The target is a DUF1850 domain-containing protein from Pseudomonadota.

Target sequence: MLGALGVCLSLAAAPGVPPRFVPVRAFTLAWTHSIEKIRWEEDYTVRSGPDGRPVLVPGQARILGSGAGMEPPPDATLRPDGWYVYQPRTGPLDELRLSRSPYTADYDWCAGGRCEPMRGIMPTDGDVTLLRPCRAPREAAGPAAARGAGTGPAASLATHRRRSRPQSPAGAPASGT

Starting minibinder sequence: MEELKELVEKYKSGKITAKEFVKLAVEKGIGDSSEEKALKEMSKKYKENKNLTFIQIEKLADKYVQMYLKLKKQ

A model of the two together, with the target as the first chain:
């Protein structure tokens, strides 16, 4: 039984620091240039790859502004609101190596329609933060779930049972307004 | 310092792109973080910098400019 997809953040130079799991299937990495104030945004989704390993799938990328040496890709389309938009040509990725040097502004992390500095979800040591698609650890109730699957005479019945205690979906409809 | 100065001047004048700037800086040993070490090992292949996203390239380029500016002041 595989955990839910998400993102794991860790410090490349400090492997003793535990990774942080972030339970999102989609996020945007953003960064604003220290001086030119050009802003980049890169969208990602987390998917299961062909062999079951999690992968990052690049989505749309966007750039607001331009400058010498910082021109948008030639295939970018300029939107009326001033953003250049393009689709990165990279395929699925196993990791992103994020330089979080104190010489530059930190990355912004954007998910669920909100952006925050990445230091708020994973403090930096001034070196590389590794961002990897990953799965959450299973709940600590694993022995009970494993025994249920192994002890039932009809394992198919055990596998169809839900272990979660759902909030009554019928009892908590949006109509509770 | 002189190697970094030359690269920064080429980059700021537009003679080289951010991607070229980062590649050359890594090859010359500017920066010694784990990222630069990994990129230096990959630079022996014709595909170096092809796996970096636009943000990654631009952020490293800005790092090297800021390093130069701080070193020049001290």
């Amino acid at each position: 039984m595989l955990g839910a997809l998400g993102v794991c953040l860790s410090l490349a130079a400090a492997p003793g620091v535990p990774p942080r799991f972030v339970p999102v299937r989609a996020f945007t990495l953003a960064w604003t240039h220290s001086i030119e104030k050009i802003r980049w945004e890169e969208d990602y989704t987390v998917r299961s790859g062909p062999d079951g390993r999690p992968v990052l799938v690049p989505g749309q990328a966007r750039i607001l502004g331009s400058g010498a040496g910082m021109e948008p890709p030639p295939d970018a389309t300029l939107r009326p609101d001033g953003w250049y938009v393009y689709q990165p040509r990279t395929g699925p990725l196993d990791e992103l190596r994020l330089s979080r040097s104190p010489y530059t502004a930190d990355y912004d992390w954007c998910a669920g329609g909100r952006c925050e500095p990445m230091r708020g979800i994973m403090p930096t040591d001034g070196d590389v933060t590794l961002l990897r698609p990953c799965r959450a650890p299973r709940e600590a109730a694993g022995p009970a779930a494993a025994r249920g699957a192994g002890t039932g005479p009809a394992a198919s019945l055990a596998t169809h049972r839900r272990r979660s205690r759902p909030q009554s979906p019928a009892g908590a409809p949006a109509s509770g307004t | 310092m002189e190697e970094l100065k030359e690269l920064v001047e080429k980059y700021k004048s537009g003679k080289i792109t951010a991607k070229e700037f980062v590649k050359l800086a890594v090859e010359k040993g500017i920066g010694d973080s784990s990222e630069e070490k990994a990129l230096k090992e990959m630079s022996k292949k014709y595909k170096e910098n092809k796996n970096l996203t636009f943000i990654q390239i631009e952020k490293l380029a800005d790092k090297y400019v800021q390093m130069y500016l701080k070193l020049k002041k001290q």

None of these binders has been made or tested; their structures and binding effects are all computed predictions.

What happens when the binder changes glutamate 35 to methionine, phenylalanine 54 to leucine and isoleucine 55 to alanine?

Prediction: The variant is expected to weaken binding, and no reliable bound structure emerges. In the starting binder, Glu35 only grazes the target, Phe54 rests on target Pro73, and Ile55 nestles among target residues including Trp31, Trp40 and Tyr107. Alanine is probably too small for that aromatic pocket, though the mutations are not tested separately.

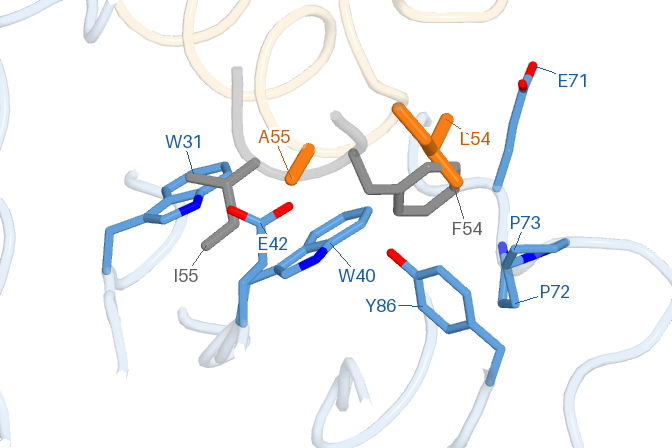
Isoleucine 55 to alanine and phenylalanine 54 to leucine near target Trp31, Trp40 and Pro73, with old side chains gray, new ones orange and target residues blue. Here and below, any dashes link polar atoms that lie close in one sampled model; the text counts only contacts that most of the models share.

How does the binder respond to serine 33 to isoleucine with phenylalanine 54 to aspartate?

Prediction: The pair is neutral, so the starting design remains the running best. Binder position 33 loses a faint contact with target Asp127. Asp54 keeps the backbone hydrogen bond to target Glu42 and trades packing on Pro73 for a hydrogen bond to Tyr86. Its negative charge sits near Glu42, which may offset that gain.

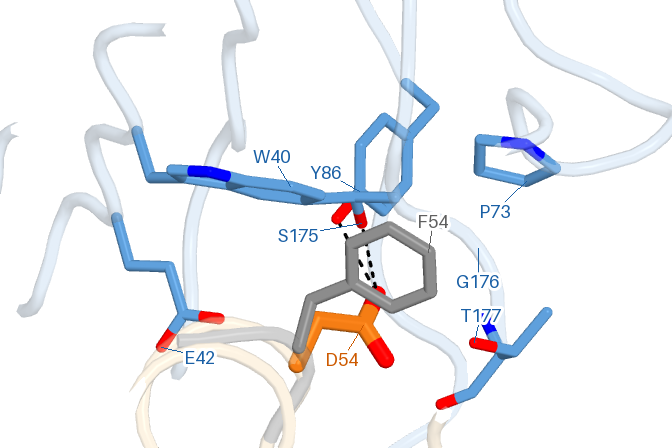
Phenylalanine 54 to aspartate beside target Glu42, Pro73 and Tyr86.

What about glutamate 35 to arginine, glutamate 58 to lysine and lysine 63 to arginine?

Prediction: This variant falls far behind, with no dependable pose to inspect. Binder Glu58 originally lies against target Trp40 and Met70, and Lys63 against Ser101 and Tyr103. Two charge reversals make the binder considerably more positive, but the cause of the loss cannot be assigned.

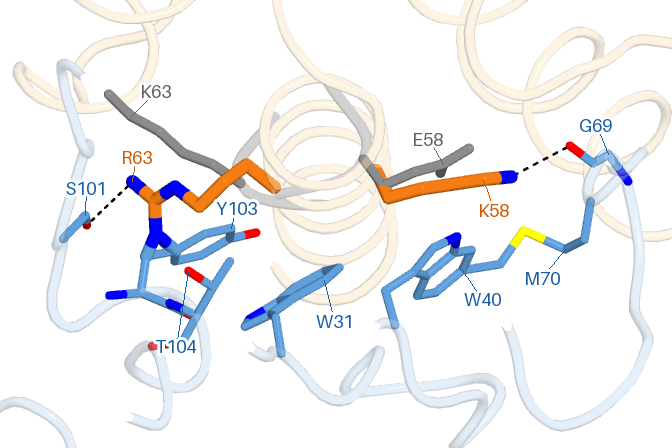
Glutamate 58 to lysine and lysine 63 to arginine near target Trp40, Met70, Ser101 and Tyr103.

How do lysine 45 to histidine, phenylalanine 54 to aspartate and lysine 63 to leucine fare together?

Prediction: They are expected to strengthen binding greatly, and all three enter the new running best. Binder His45 lies against target Arg97, where lysine made no lasting contact. Leu63 keeps Ser101 and exchanges Tyr103 for Thr104, while Asp54 touches Trp40 and again bonds to Tyr86. Binder Glu36 and Ala38 also gain contacts. Since Asp54 appeared earlier in a neutral variant, the benefit plausibly comes from removing the lysines, letting less charged side chains settle against the target.

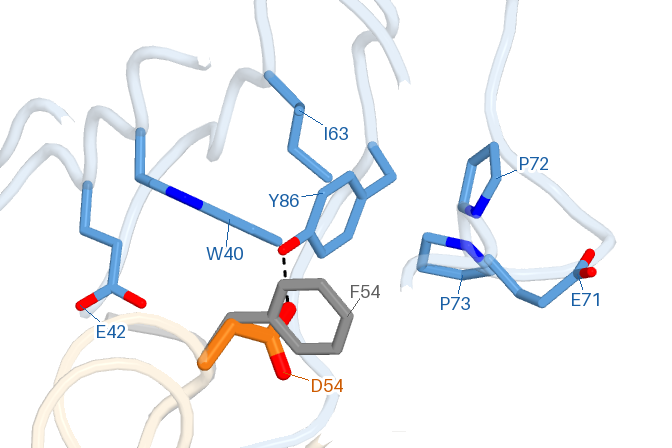
Phenylalanine 54 to aspartate among target Trp40, Glu42, Pro73 and Tyr86.

What follows from threonine 17 to isoleucine and glutamate 41 to arginine?

Prediction: The pair is strongly deleterious. Binder position 17 only brushes the target either way. Binder Glu41, however, forms a salt bridge with target Arg97 and touches Val128, whereas Arg41 pairs with Asp127 instead. Binder Glu36, Ala38 and Met42 each lose a contact, suggesting that the new salt bridge is a poor substitute for the old arrangement.

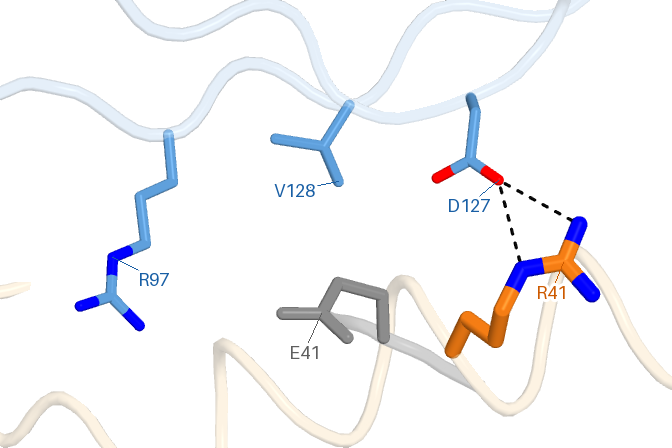
Glutamate 41 to arginine with target Arg97, Asp127 and Val128.

What is the effect of glutamate 35 to aspartate and glutamate 36 to aspartate?

Prediction: The variant comes out ahead, and both mutations join the running best. Binder Asp36 retains the packing on target Tyr103 and adds a hydrogen bond to Ser101, while Asp35 only skims Tyr103. Binder Ala38 now also reaches target Ser99. The shorter side chain at 36 may position its carboxylate better, although neither mutation is tested alone.

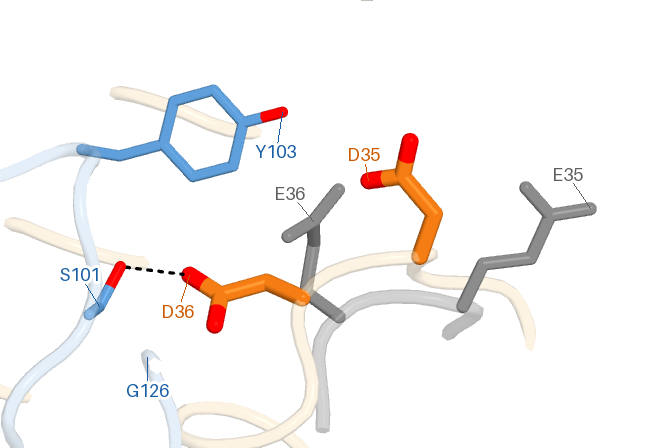
Glutamate 36 to aspartate and glutamate 35 to aspartate near target Ser101 and Tyr103.

Where do leucine 24 to glutamate, valine 26 to alanine and leucine 52 to phenylalanine lead?

Prediction: The result is neutral, and the running best stands. None of these binder positions makes lasting contact with the target before or after, which probably explains the tolerance.

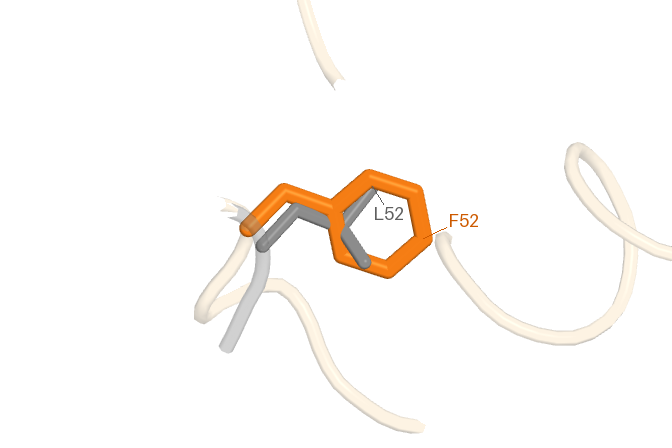
Leucine 52 to phenylalanine, with no target residue near enough to draw.

How does isoleucine 55 to leucine perform alongside aspartate 62 to methionine?

Prediction: Computed binding is essentially unchanged, and neither mutation is kept. Binder Leu55 occupies the same pocket of target Trp31, Trp40 and Tyr107, reaches Leu29 and preserves the backbone bond to Glu42. Met62 loses aspartate's hydrogen bond to target His33 but still lies against Trp31, His33 and Thr104. Preserved packing seems to suffice here.

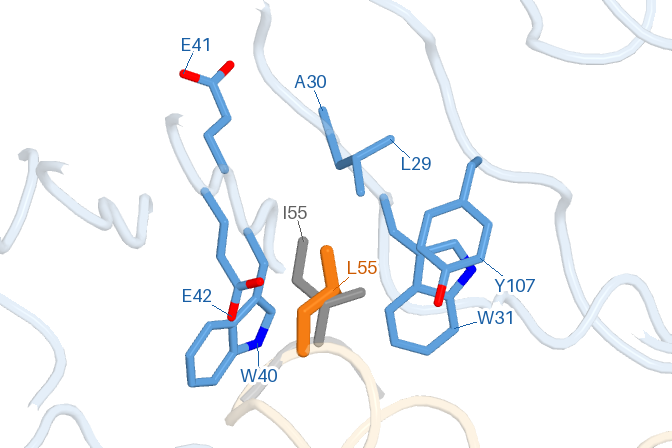
Isoleucine 55 to leucine among target Leu29, Trp31, Trp40 and Tyr107.

What comes of threonine 53 to valine with leucine 63 to proline?

Prediction: Modelled binding weakens sharply. Binder Val53 lacks the hydroxyl that bonds to target Glu42 and touches Leu96 instead. Pro63 keeps Thr104 but loses Ser101, and proline may distort the binder's fourth helix. The pose moves, and binder Asp36 loses its hold on target Ser101 and Tyr103.

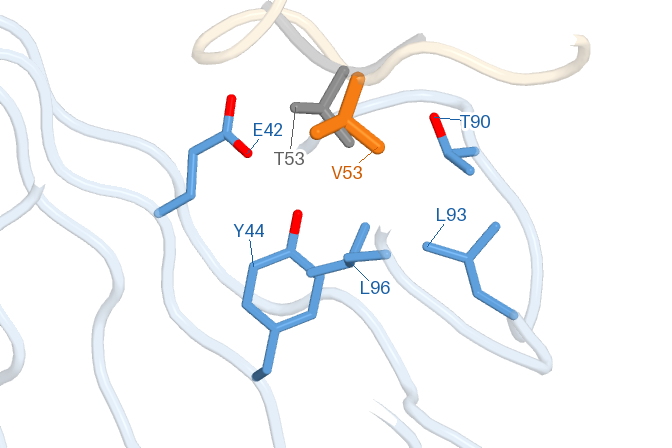
Threonine 53 to valine near target Glu42, Tyr44 and Leu96.

And glutamine 56 to phenylalanine, glutamate 58 to tyrosine and lysine 59 to arginine?

Prediction: The combination is highly deleterious. Binder Phe56 cannot make glutamine's hydrogen bond to the backbone of target Arg97. Tyr58 gains a bond to the Glu71 backbone but leaves Trp31. Arg59 retains lysine's bonds to the Ser99 and Ala105 backbones, yet swaps the Thr104 bond for ones to Ser99 and Tyr107. The binder shifts, perhaps because these larger side chains do not fit the original pose.

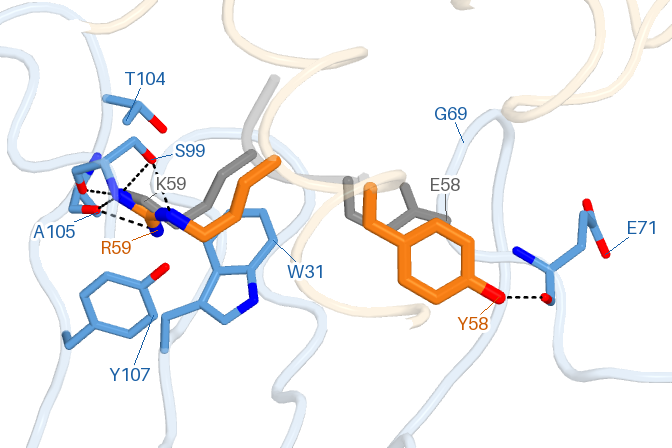
Lysine 59 to arginine and glutamate 58 to tyrosine near target Trp31, Glu71, Ser99, Thr104 and Tyr107.

What does the binder make of aspartate 36 to glutamine and lysine 59 to phenylalanine?

Prediction: It comes out behind the running best. Binder Gln36 preserves the contacts with target Ser101 and Tyr103, so suspicion falls on position 59. Phe59 still lies against target Trp31 and Tyr107, but it has no amino group to bond with Thr104 or the Ser99 and Ala105 backbones. Packing alone appears insufficient at this site.

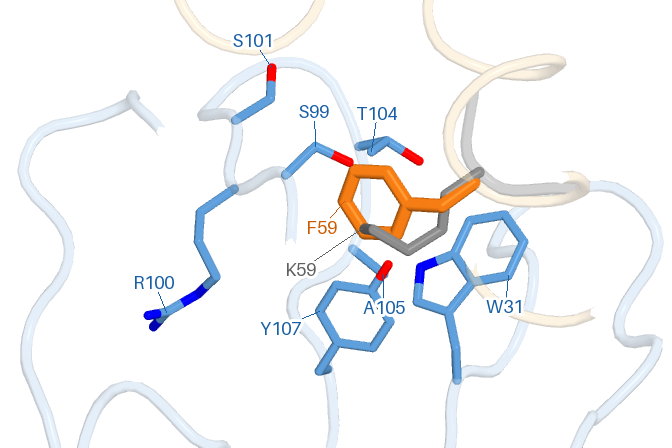
Lysine 59 to phenylalanine among target Trp31, Ser99, Thr104, Ala105 and Tyr107.

What results from lysine 12 to glutamine, aspartate 54 to tyrosine and glutamate 58 to leucine?

Prediction: The variant is neutral and is not carried forward. Binder position 12 stays marginal, and Leu58 covers target Trp31, Trp40 and Met70 as glutamate does. Tyr54 gives up the Tyr86 bond but removes the like charge near Glu42, lies against Trp40, Ile63 and Pro73, and bonds to the Glu71 backbone. Binder Lys59 loses its Ser99 bond, so gains and losses may cancel.

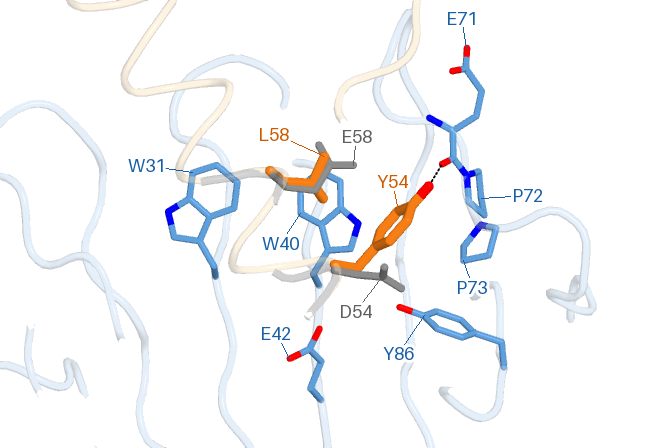
Aspartate 54 to tyrosine and glutamate 58 to leucine near target Trp31, Trp40, Glu71 and Pro73.

How do glutamine 56 to tyrosine and leucine 63 to threonine play out?

Prediction: They leave the variant far behind. Binder Tyr56 rests on target Ser99 in place of glutamine's bond to the Arg97 backbone. Thr63, smaller and less suited to a helix than leucine, touches Tyr103 rather than Ser101 and Thr104. The binder repositions and its Asp36 contacts disappear; either mutation could be responsible.

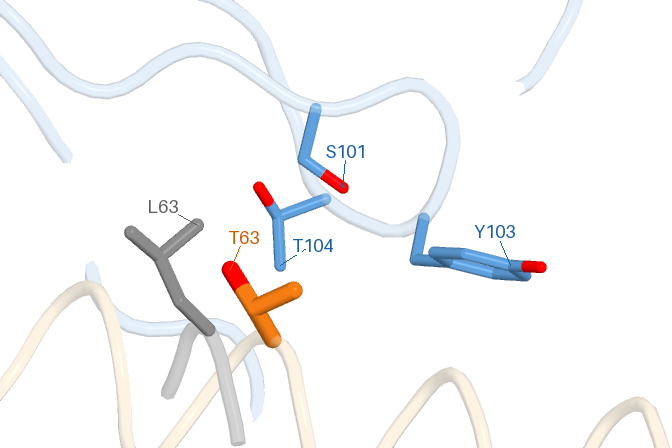
Leucine 63 to threonine near target Ser101, Tyr103 and Thr104, with the old binder overlaid on the new pose.

What happens with aspartate 36 to asparagine and isoleucine 55 to arginine?

Prediction: Binding is expected to weaken greatly. Binder Asn36 keeps aspartate's contacts. Arg55 forms a salt bridge with target Glu42 and a hydrogen bond to Tyr86, but abandons Trp31 and Tyr107. Binder Thr53 and the backbone at 54 and 55 also lose their hydrogen bonds to Glu42. The new polar contacts probably cannot repay the loss of this hydrophobic anchor and the bonds around it.

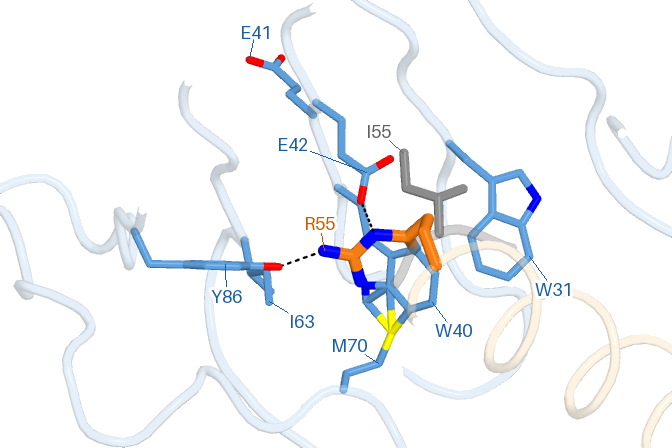
Isoleucine 55 to arginine near target Trp31, Trp40, Glu42 and Tyr86.

What about serine 13 to isoleucine, glycine 14 to valine and lysine 59 to tryptophan?

Prediction: The set is strongly deleterious. Binder positions 13 and 14 lose light contacts around target Ala68. Trp59 spreads over target Trp31, Ser99, Arg100, Ser101, Thor104's loop and Tyr107 but makes none of lysine's hydrogen bonds, and the pose shifts. Its bulk and those missing bonds are likely causes, although replacing a loop glycine could also strain the binder.

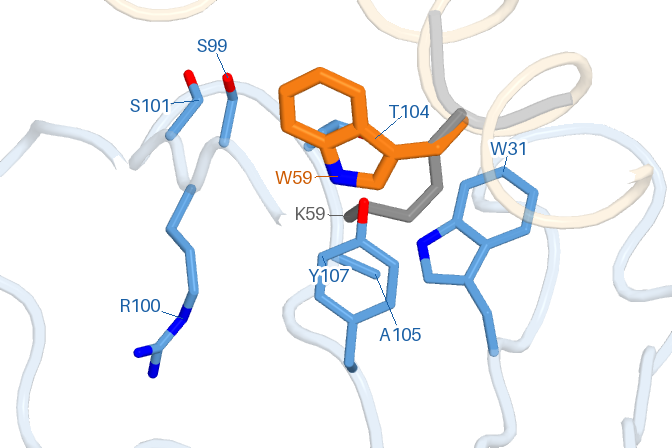
Lysine 59 to tryptophan among target Trp31, Ser99, Arg100, Thr104 and Tyr107.

Which design is best overall?

It combines glutamate 35 to aspartate, glutamate 36 to aspartate, lysine 45 to histidine, phenylalanine 54 to aspartate and lysine 63 to leucine. It comes out far ahead of the start in the prediction, with a confidently modelled interface.

Its sequence: MEELKELVEKYKSGKITAKEFVKLAVEKGIGDSSDDKALKEMSKHYKENKNLTDIQIEKLADLYVQMYLKLKKQ

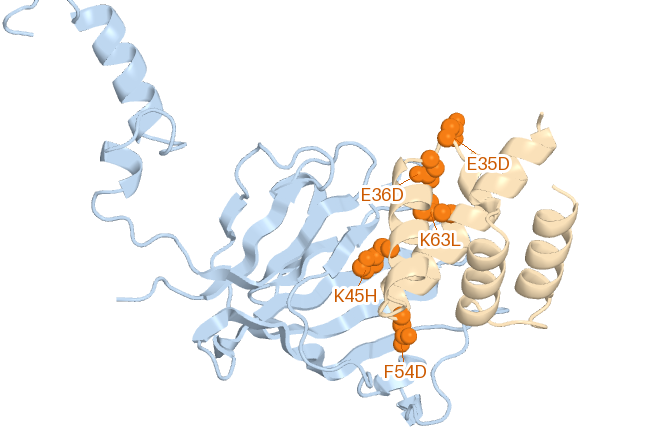
The whole final complex, with the target pale blue, the binder pale orange and the side chains that differ from the start as orange spheres.

What does this target want from a binder?

The predictions favor an interface built on the binder's fourth helix. Position 55 suits isoleucine or leucine, filling the pocket of target Trp31, Trp40 and Tyr107. Position 59 suits lysine, whose chain lies against aromatic rings while its tip bonds to target Thr104 and nearby backbone. Around them, the predictions favor Thr53 and the backbone at 54 and 55 bonding to target Glu42, Gln56 bonding to the Arg97 backbone, and Leu63 against Ser101 and Thr104.

Support comes from binder Glu41 and His45 at target Arg97, and Asp36 at target Ser101 and Tyr103. There is more freedom at binder position 54, which accepts phenylalanine, aspartate or tyrosine, and leucine at 58 and methionine at 62 appear tolerated.

The predictions disfavor variants with alanine or arginine at 55, aromatic rings at 56 or 59, arginine at 41 or 59, or proline or threonine at 63, although each was tried only alongside other mutations. A new salt bridge or broader contact is not predicted to help when it displaces these anchors.